Scientist: The target is the phosphocarrier protein HPr. Its site is a largely helical surface, where a hydrophobic patch lies beside exposed arginines.

The target sequence is MVERRVTVGWAEGLHARPAAVFVRAATSTGVPVTLAKADGNRVNAASMLAVLSLGVRGGDEVVLTCDTADAEVVLDRLARMVAEGLDELPETV

The starting minibinder, 67 residues long, is RNNEVFMSVADIRELARRADERGEERIKKIAEPYYEEEDDEEIIDVYPLFEAEGLVFELYDFLDEAF

Predicted starting complex, target first:
Amino acid sequence: MVERRVTVGWAEGLHARPAAVFVRAATSTGVPVTLAKADGNRVNAASMLAVLSLGVRGGDEVVLTCDTADAEVVLDRLARMVAEGLDELPETV
Amino acid sequence: RNNEVFMSVADIRELARRADERGEERIKKIAEPYYEEEDDEEIIDVYPLFEAEGLVFELYDFLDEAF
Repeated sequence: MVERRVTVGWAEGLHARPAAVFVRAATSTGVPVTLAKADGNRVNAASMLAVLSLGVRGGDEVVLTCDTADAEVVLDRLARMVAEGLDELPETV
Repeated sequence: RNNEVFMSVADIRELARRADERGEERIKKIAEPYYEEEDDEEIIDVYPLFEAEGLVFELYDFLDEAF
């Protein structure tokens, strides 16, 4: 199990539009990823409504968790996306 | 590219329920075909469904207001 703590870089937080971008990215990884606020319940990062229900705001700290063999690569990409407020998963260089 | 909104069938049903509750008939009608879908875990890209009706901004606004 790998965890990454990251500060949310979208100024509006995980509103519908950034949430859609994040959920698409999490879904595209092909592996189960969980999202939580720092002290909150974990939700499926690939569920649009579950992610919205967290009420994540810009500047909040969230925790990404993944248990798969590729977890470090997956979470590094997702964490960068969240931290930088990107519109798609970043490539590693 | 950035024009995808992925929702499970279960999520689409909840969207429809909230749309009905709040009187959003246009959103409800787009979601209605999924009431009888058997695979709750199937992932659907709903963006093209809303885009075809010219309702993408309405979808995002509704998600922000209702959830």

Colleague: The patch includes target Ala16, Met48, Leu49 and Leu52, and the arginines are Arg17 and Arg24. Every structure and outcome here is a computed view of the interface, with no laboratory measurement behind it.

Scientist: The first trial pairs N2Q with D11A. Binder Asn2, in a loop, grazes target Arg24 and Glu88. Binder Asp11, in helix 1, hydrogen-bonds to target Ser47 and the Met48 backbone, and rests against Leu49. Is binding tightened or loosened?

Colleague: Greatly loosened, by the prediction, with no reliable placement of the binder. Alanine's side chain cannot make those hydrogen bonds, a plausible cause, though N2Q may contribute.

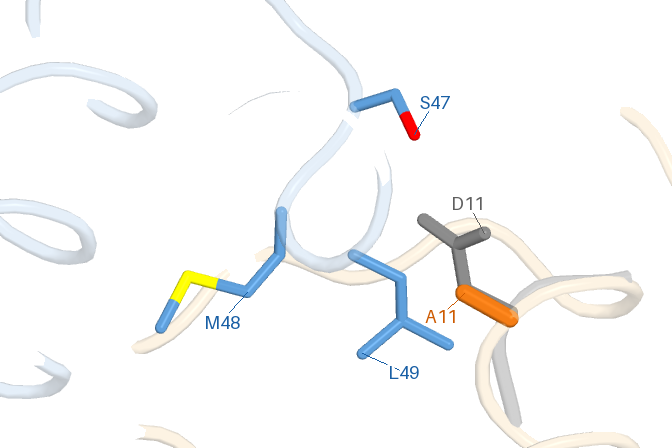
D11A overlaid on the earlier pose, with the old side chain gray, the new one orange, and target Ser47, Met48 and Leu49 blue. Throughout, dashed lines are the polar contacts of just the one model drawn; the text goes by what most predictions agree on, which may be fewer bonds.

Scientist: Does R1W with D11S strengthen binding? Besides replacing Asp11, it changes binder loop residue Arg1, whose backbone hydrogen-bonds to target Arg24.

Colleague: No, predicted binding gets far weaker, and the pose is uncertain. Serine can hydrogen-bond but may be too short to replace aspartate. The tryptophan's share is unknown.

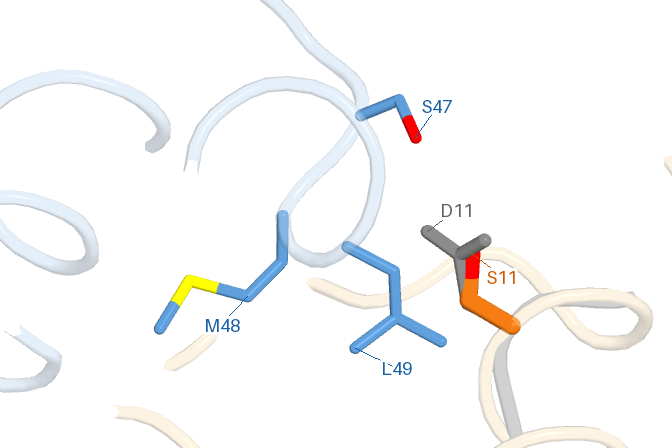
D11S overlaid on the earlier pose, beside target Ser47, Met48 and Leu49.

Scientist: Should E4D with D11Y keep, gain or lose binding? Binder Glu4, in the opening loop, lies against target Arg24 and forms a salt bridge with it.

Colleague: It is expected to lose a great deal, and no dependable pose emerges. The shorter acid may reach Arg24 poorly, and tyrosine may crowd the spot Asp11 occupies.

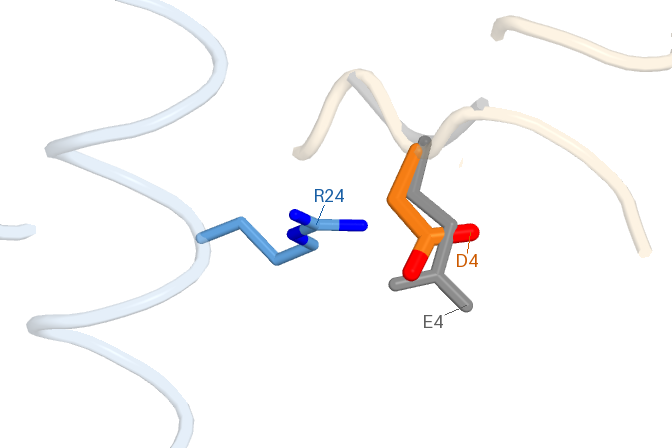
E4D overlaid on the earlier pose, beside target Arg24.

Scientist: Binder Met7, in strand 1, nestles against target Met48 and Leu49. Does M7Y tighten or loosen binding?

Colleague: It loosens modelled binding sharply, leaving the placement unresolved. A rigid ring with a polar tip probably cannot follow this hydrophobic surface as flexible methionine does.

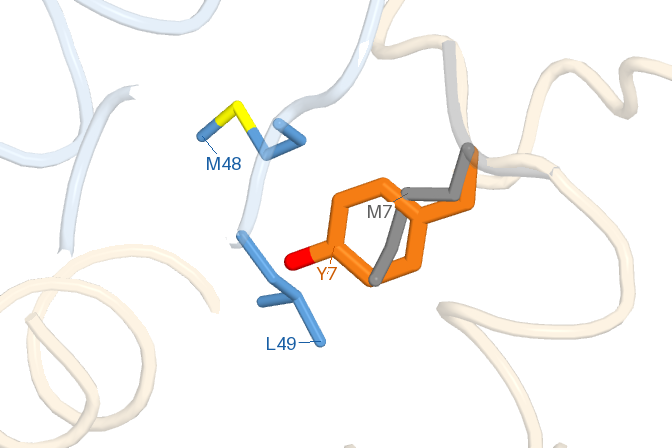
M7Y overlaid on the earlier pose, beside target Met48 and Leu49.

Scientist: Does D11N with D64R strengthen binding? Binder Asp64, in helix 4, touches target His15 and hydrogen-bonds to the Ala16 backbone.

Colleague: No, predicted binding is much weaker, with no trustworthy pose. Asparagine keeps aspartate's shape without its charge, while arginine's side chain cannot accept a backbone hydrogen bond. Either could be responsible.

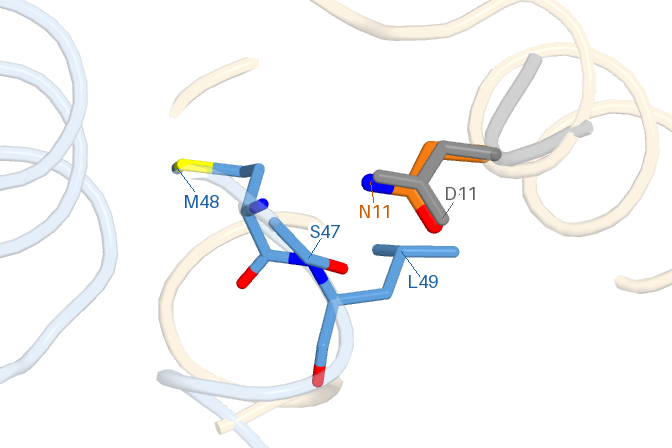
D11N overlaid on the earlier pose, beside target Ser47, Met48 and Leu49.

Scientist: What is expected of D11L alone, replacing the binder's partner for target Ser47, Met48 and Leu49?

Colleague: A large predicted loss, again without a settled pose. This isolates position 11: leucine could suit Leu49, but hydrophobic contact apparently cannot replace aspartate's charge and hydrogen bonds.

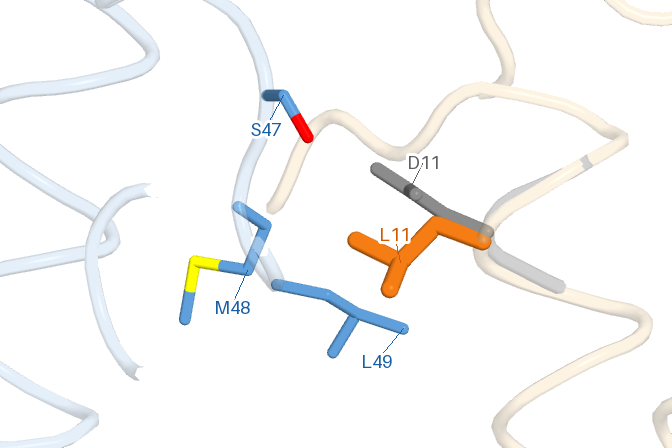
D11L overlaid on the earlier pose, beside target Ser47, Met48 and Leu49.

Scientist: Still on the starting design, R1S comes with F6L. Binder Arg1 bonds to target Arg24 through its backbone, and binder Phe6, in strand 1, leans on Arg24 and Thr27. Tighter or looser?

Colleague: Much tighter in the prediction, and this becomes the current lead. Leu6 keeps both contacts, while Ser1 only brushes Arg24. Removing a positive charge near that arginine may ease repulsion, or leucine may fit better; the trial cannot separate them.

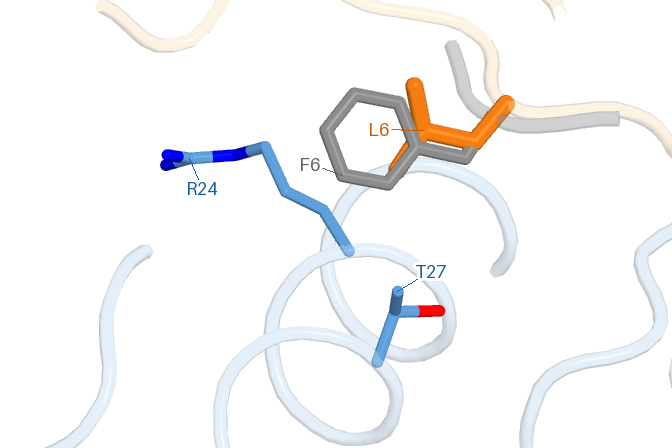
F6L beside target Arg24 and Thr27.

Scientist: Binder Phe57, in helix 4, has no consistent contact with the target. Does F57D strengthen binding?

Colleague: Yes, it strengthens predicted binding and joins the current lead. Asp57 forms a salt bridge with target Arg17, so charge pairing is the likely reason. Binder Asp11 also regains its bond to the target's Met48 backbone, missing in the previous lead.

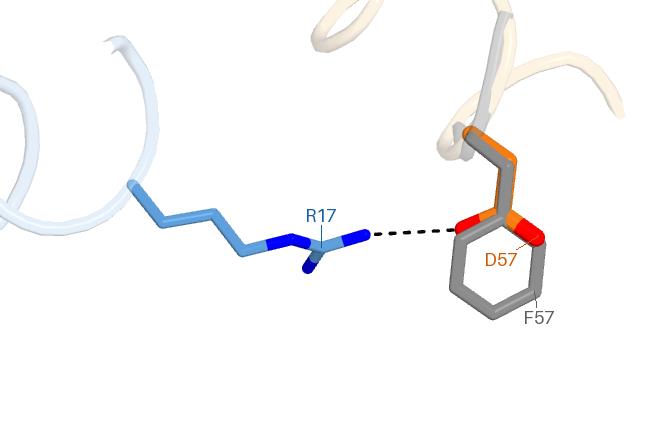
F57D beside target Arg17.

Scientist: M7W changes the binder methionine lying against target Met48 and Leu49. Is binding kept, gained or lost?

Colleague: A heavy loss is expected. Trp7 still meets both, but binder Asn2 loses a hydrogen bond to target Arg24, binder Leu6 leaves that arginine, and Asp11 loses its backbone partner. The bulky ring may push its neighbours out of position.

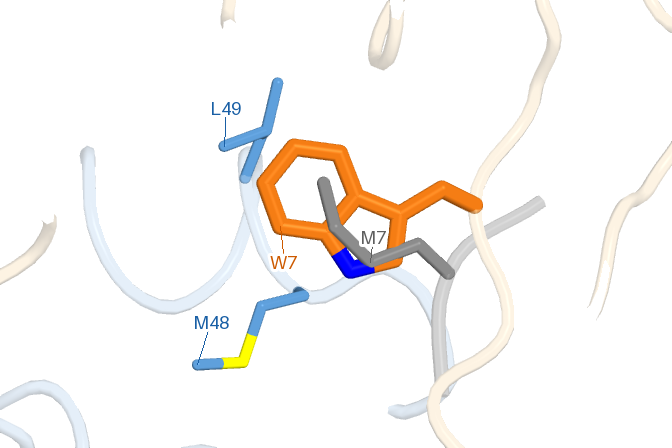
M7W beside target Met48 and Leu49.

Scientist: With S8T and Y60F, is binding tightened or loosened? Binder Ser8, in strand 1, makes no lasting contact, while Tyr60, in helix 4, sits against target Ala16 and Arg17.

Colleague: Tightened, as modelled, and both enter the current lead. Phe60 keeps those contacts and Thr8 skims target Ala46. Binder Asp11 gains packing against target Ser47, though binder Asn2 loses its Arg24 bond. Threonine may steady the strand, or the tyrosine hydroxyl may be unhelpful; neither is isolated.

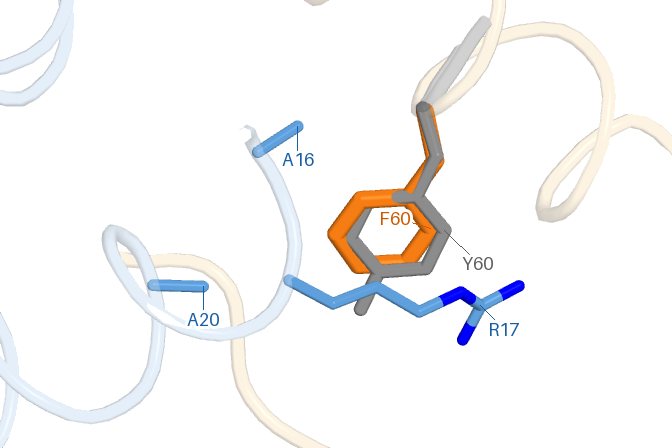
Y60F beside target Ala16, Arg17 and Ala20.

Scientist: Does V5Y with E14M strengthen binding? Binder Val5, in a loop, grazes target Ala20, and binder Glu14, in helix 1, rests on target Leu49.

Colleague: No, predicted binding gets weaker. Both positions keep their contacts, and binder Asp11 even adds a hydrogen bond to the Leu49 backbone, so the contacts don't explain the decline.

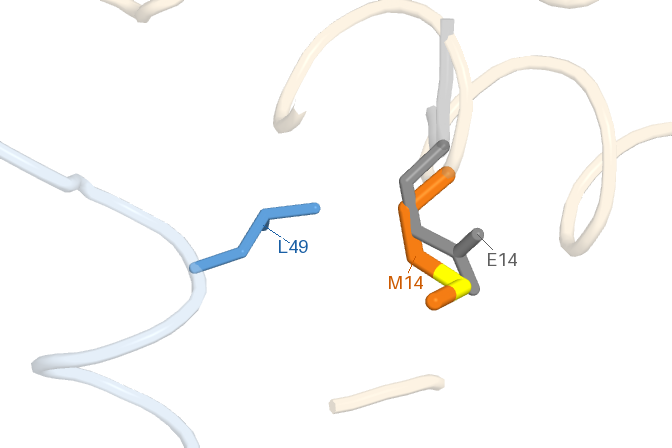
E14M beside target Leu49.

Scientist: In the current lead, binder Asn2 just reaches target Val21. Should N2M keep, gain or lose binding?

Colleague: It is expected to keep about the same binding, so Asn2 stays. Met2 only brushes target Arg24, probably too lightly to matter.

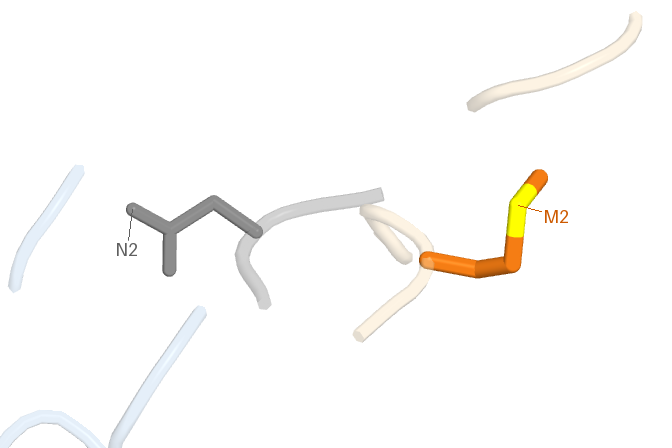
N2M, with the old binder overlaid on the new pose and no target residue near enough to draw.

Scientist: M7R and F60I change the binder residues covering target Met48 and Leu49, and Ala16 and Arg17, respectively. Tighter or looser?

Colleague: Far looser in the prediction, with no convincing pose. Arginine would bring charge onto a hydrophobic patch, and isoleucine lacks the ring's flat face. Either might disrupt packing.

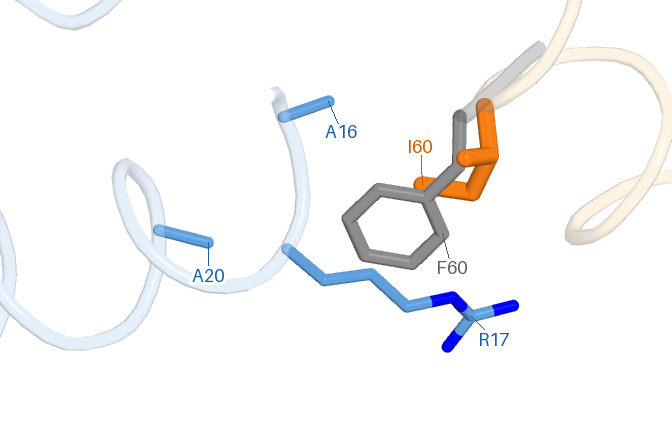
F60I overlaid on the earlier pose, beside target Ala16, Arg17 and Ala20.

Scientist: Does S1D with L15W strengthen binding? In the current lead, Ser1 has a backbone hydrogen bond to target Arg24, and binder Leu15, in helix 1, grazes target Leu49.

Colleague: No, computed binding gets far weaker. Asp1 loses that bond and brushes target Asp87, where like charges may repel. Trp15 still only grazes Leu49, adding bulk without evident benefit.

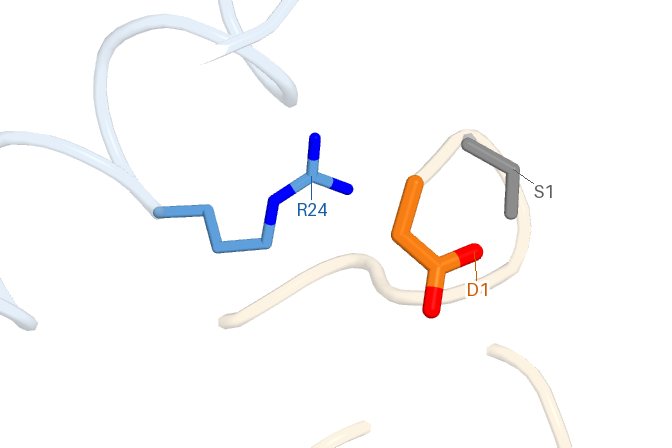
S1D beside target Arg24.

Scientist: What is expected of S1W with N2W, where the binder's loop bonds to target Arg24 and skims Val21?

Colleague: A large loss of predicted binding. Trp1 lies against target Arg17, and Trp2 against Val21 and Arg24, but the backbone hydrogen bond disappears. The new packing may come at the cost of distorting the loop.

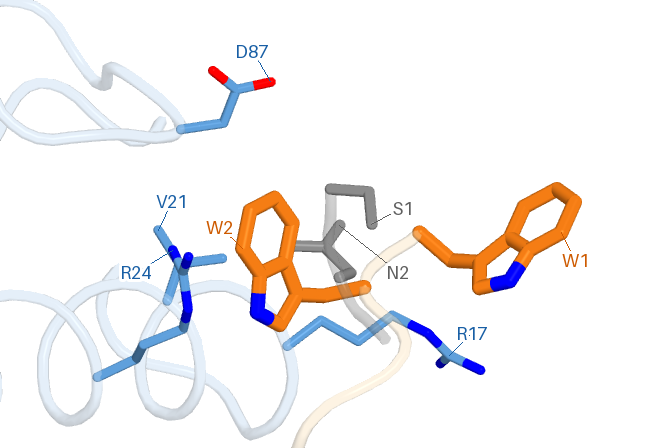
N2W and S1W beside target Arg17, Val21, Arg24 and Asp87.

Scientist: With D11L and F60Q, is binding tightened or loosened? Binder Asp11 engages target Ser47, Met48 and Leu49, and binder Phe60 covers Ala16 and Arg17.

Colleague: Greatly loosened, by the prediction, and the placement is unreliable. D11L alone is already damaging in the starting design, so this says little about glutamine.

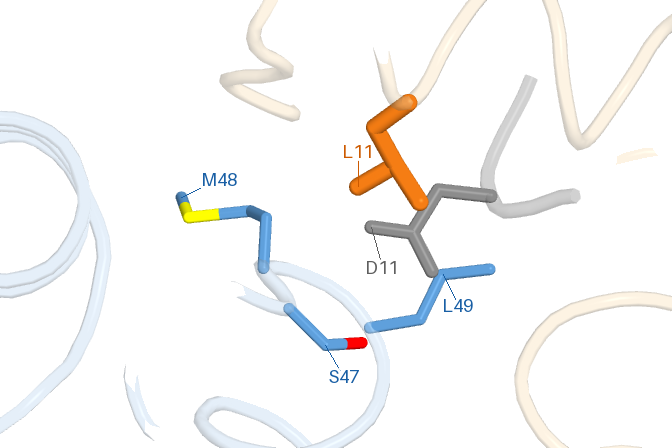
D11L overlaid on the earlier pose, beside target Ser47, Met48 and Leu49.

Scientist: Does restoring the starting residues with L6F and F60Y strengthen binding? Binder Leu6 touches target Arg24 and Thr27, and binder Phe60 touches Ala16 and Arg17.

Colleague: No, predicted binding stays about the same, and the current lead stands. Those contacts persist, binder Asp11 adds a bond to the target's Leu49 backbone, and binder Ile43 meets Thr27. This hints that R1S and S8T matter in the earlier gains, although the two reversals could offset each other.

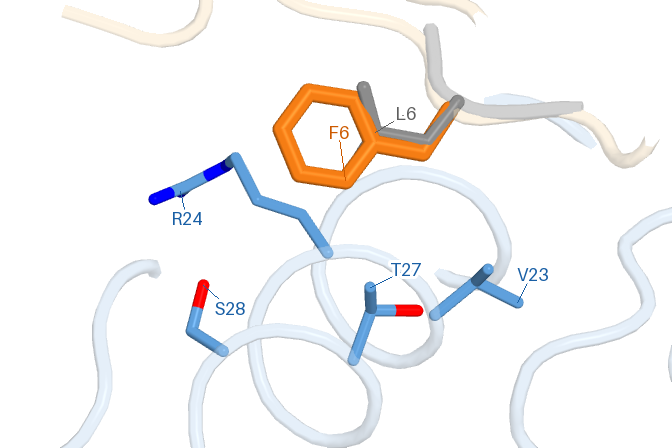
L6F beside target Val23, Arg24, Thr27 and Ser28.

Scientist: Which design comes out best overall?

Colleague: The one carrying R1S, F6L, S8T, F57D and Y60F. Its interface is confidently modelled, and its predicted binding is far better than the start's.

Its sequence is SNNEVLMTVADIRELARRADERGEERIKKIAEPYYEEEDDEEIIDVYPLFEAEGLVDELFDFLDEAF

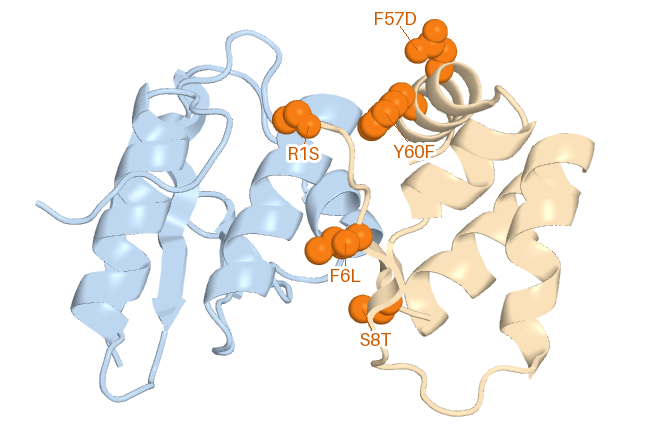
The final complex, with the target pale blue, the binder pale orange, and side chains that differ from the start as orange spheres.

Scientist: So what does this target want from a binder?

Colleague: The predictions favor aspartate at binder position 11, hydrogen-bonding to target Ser47 and the Met48 backbone, and flexible methionine at 7 against Met48 and Leu49. They also favor aspartate at 57 to pair with target Arg17. Leucine or phenylalanine at 6 suits target Arg24 and Thr27, and phenylalanine or tyrosine at 60 suits Ala16 and Arg17.

Binder Glu4, Glu14 and Asp64 add contacts but never change alone, while Leu63 and Phe67 cover target Leu52 and never change at all, so their needs are less certain. The predictions argue most directly against replacing Asp11 or putting large rings at 7. With less certainty, they favor a small, neutral residue at position 1 and an opening loop free of bulky tryptophans.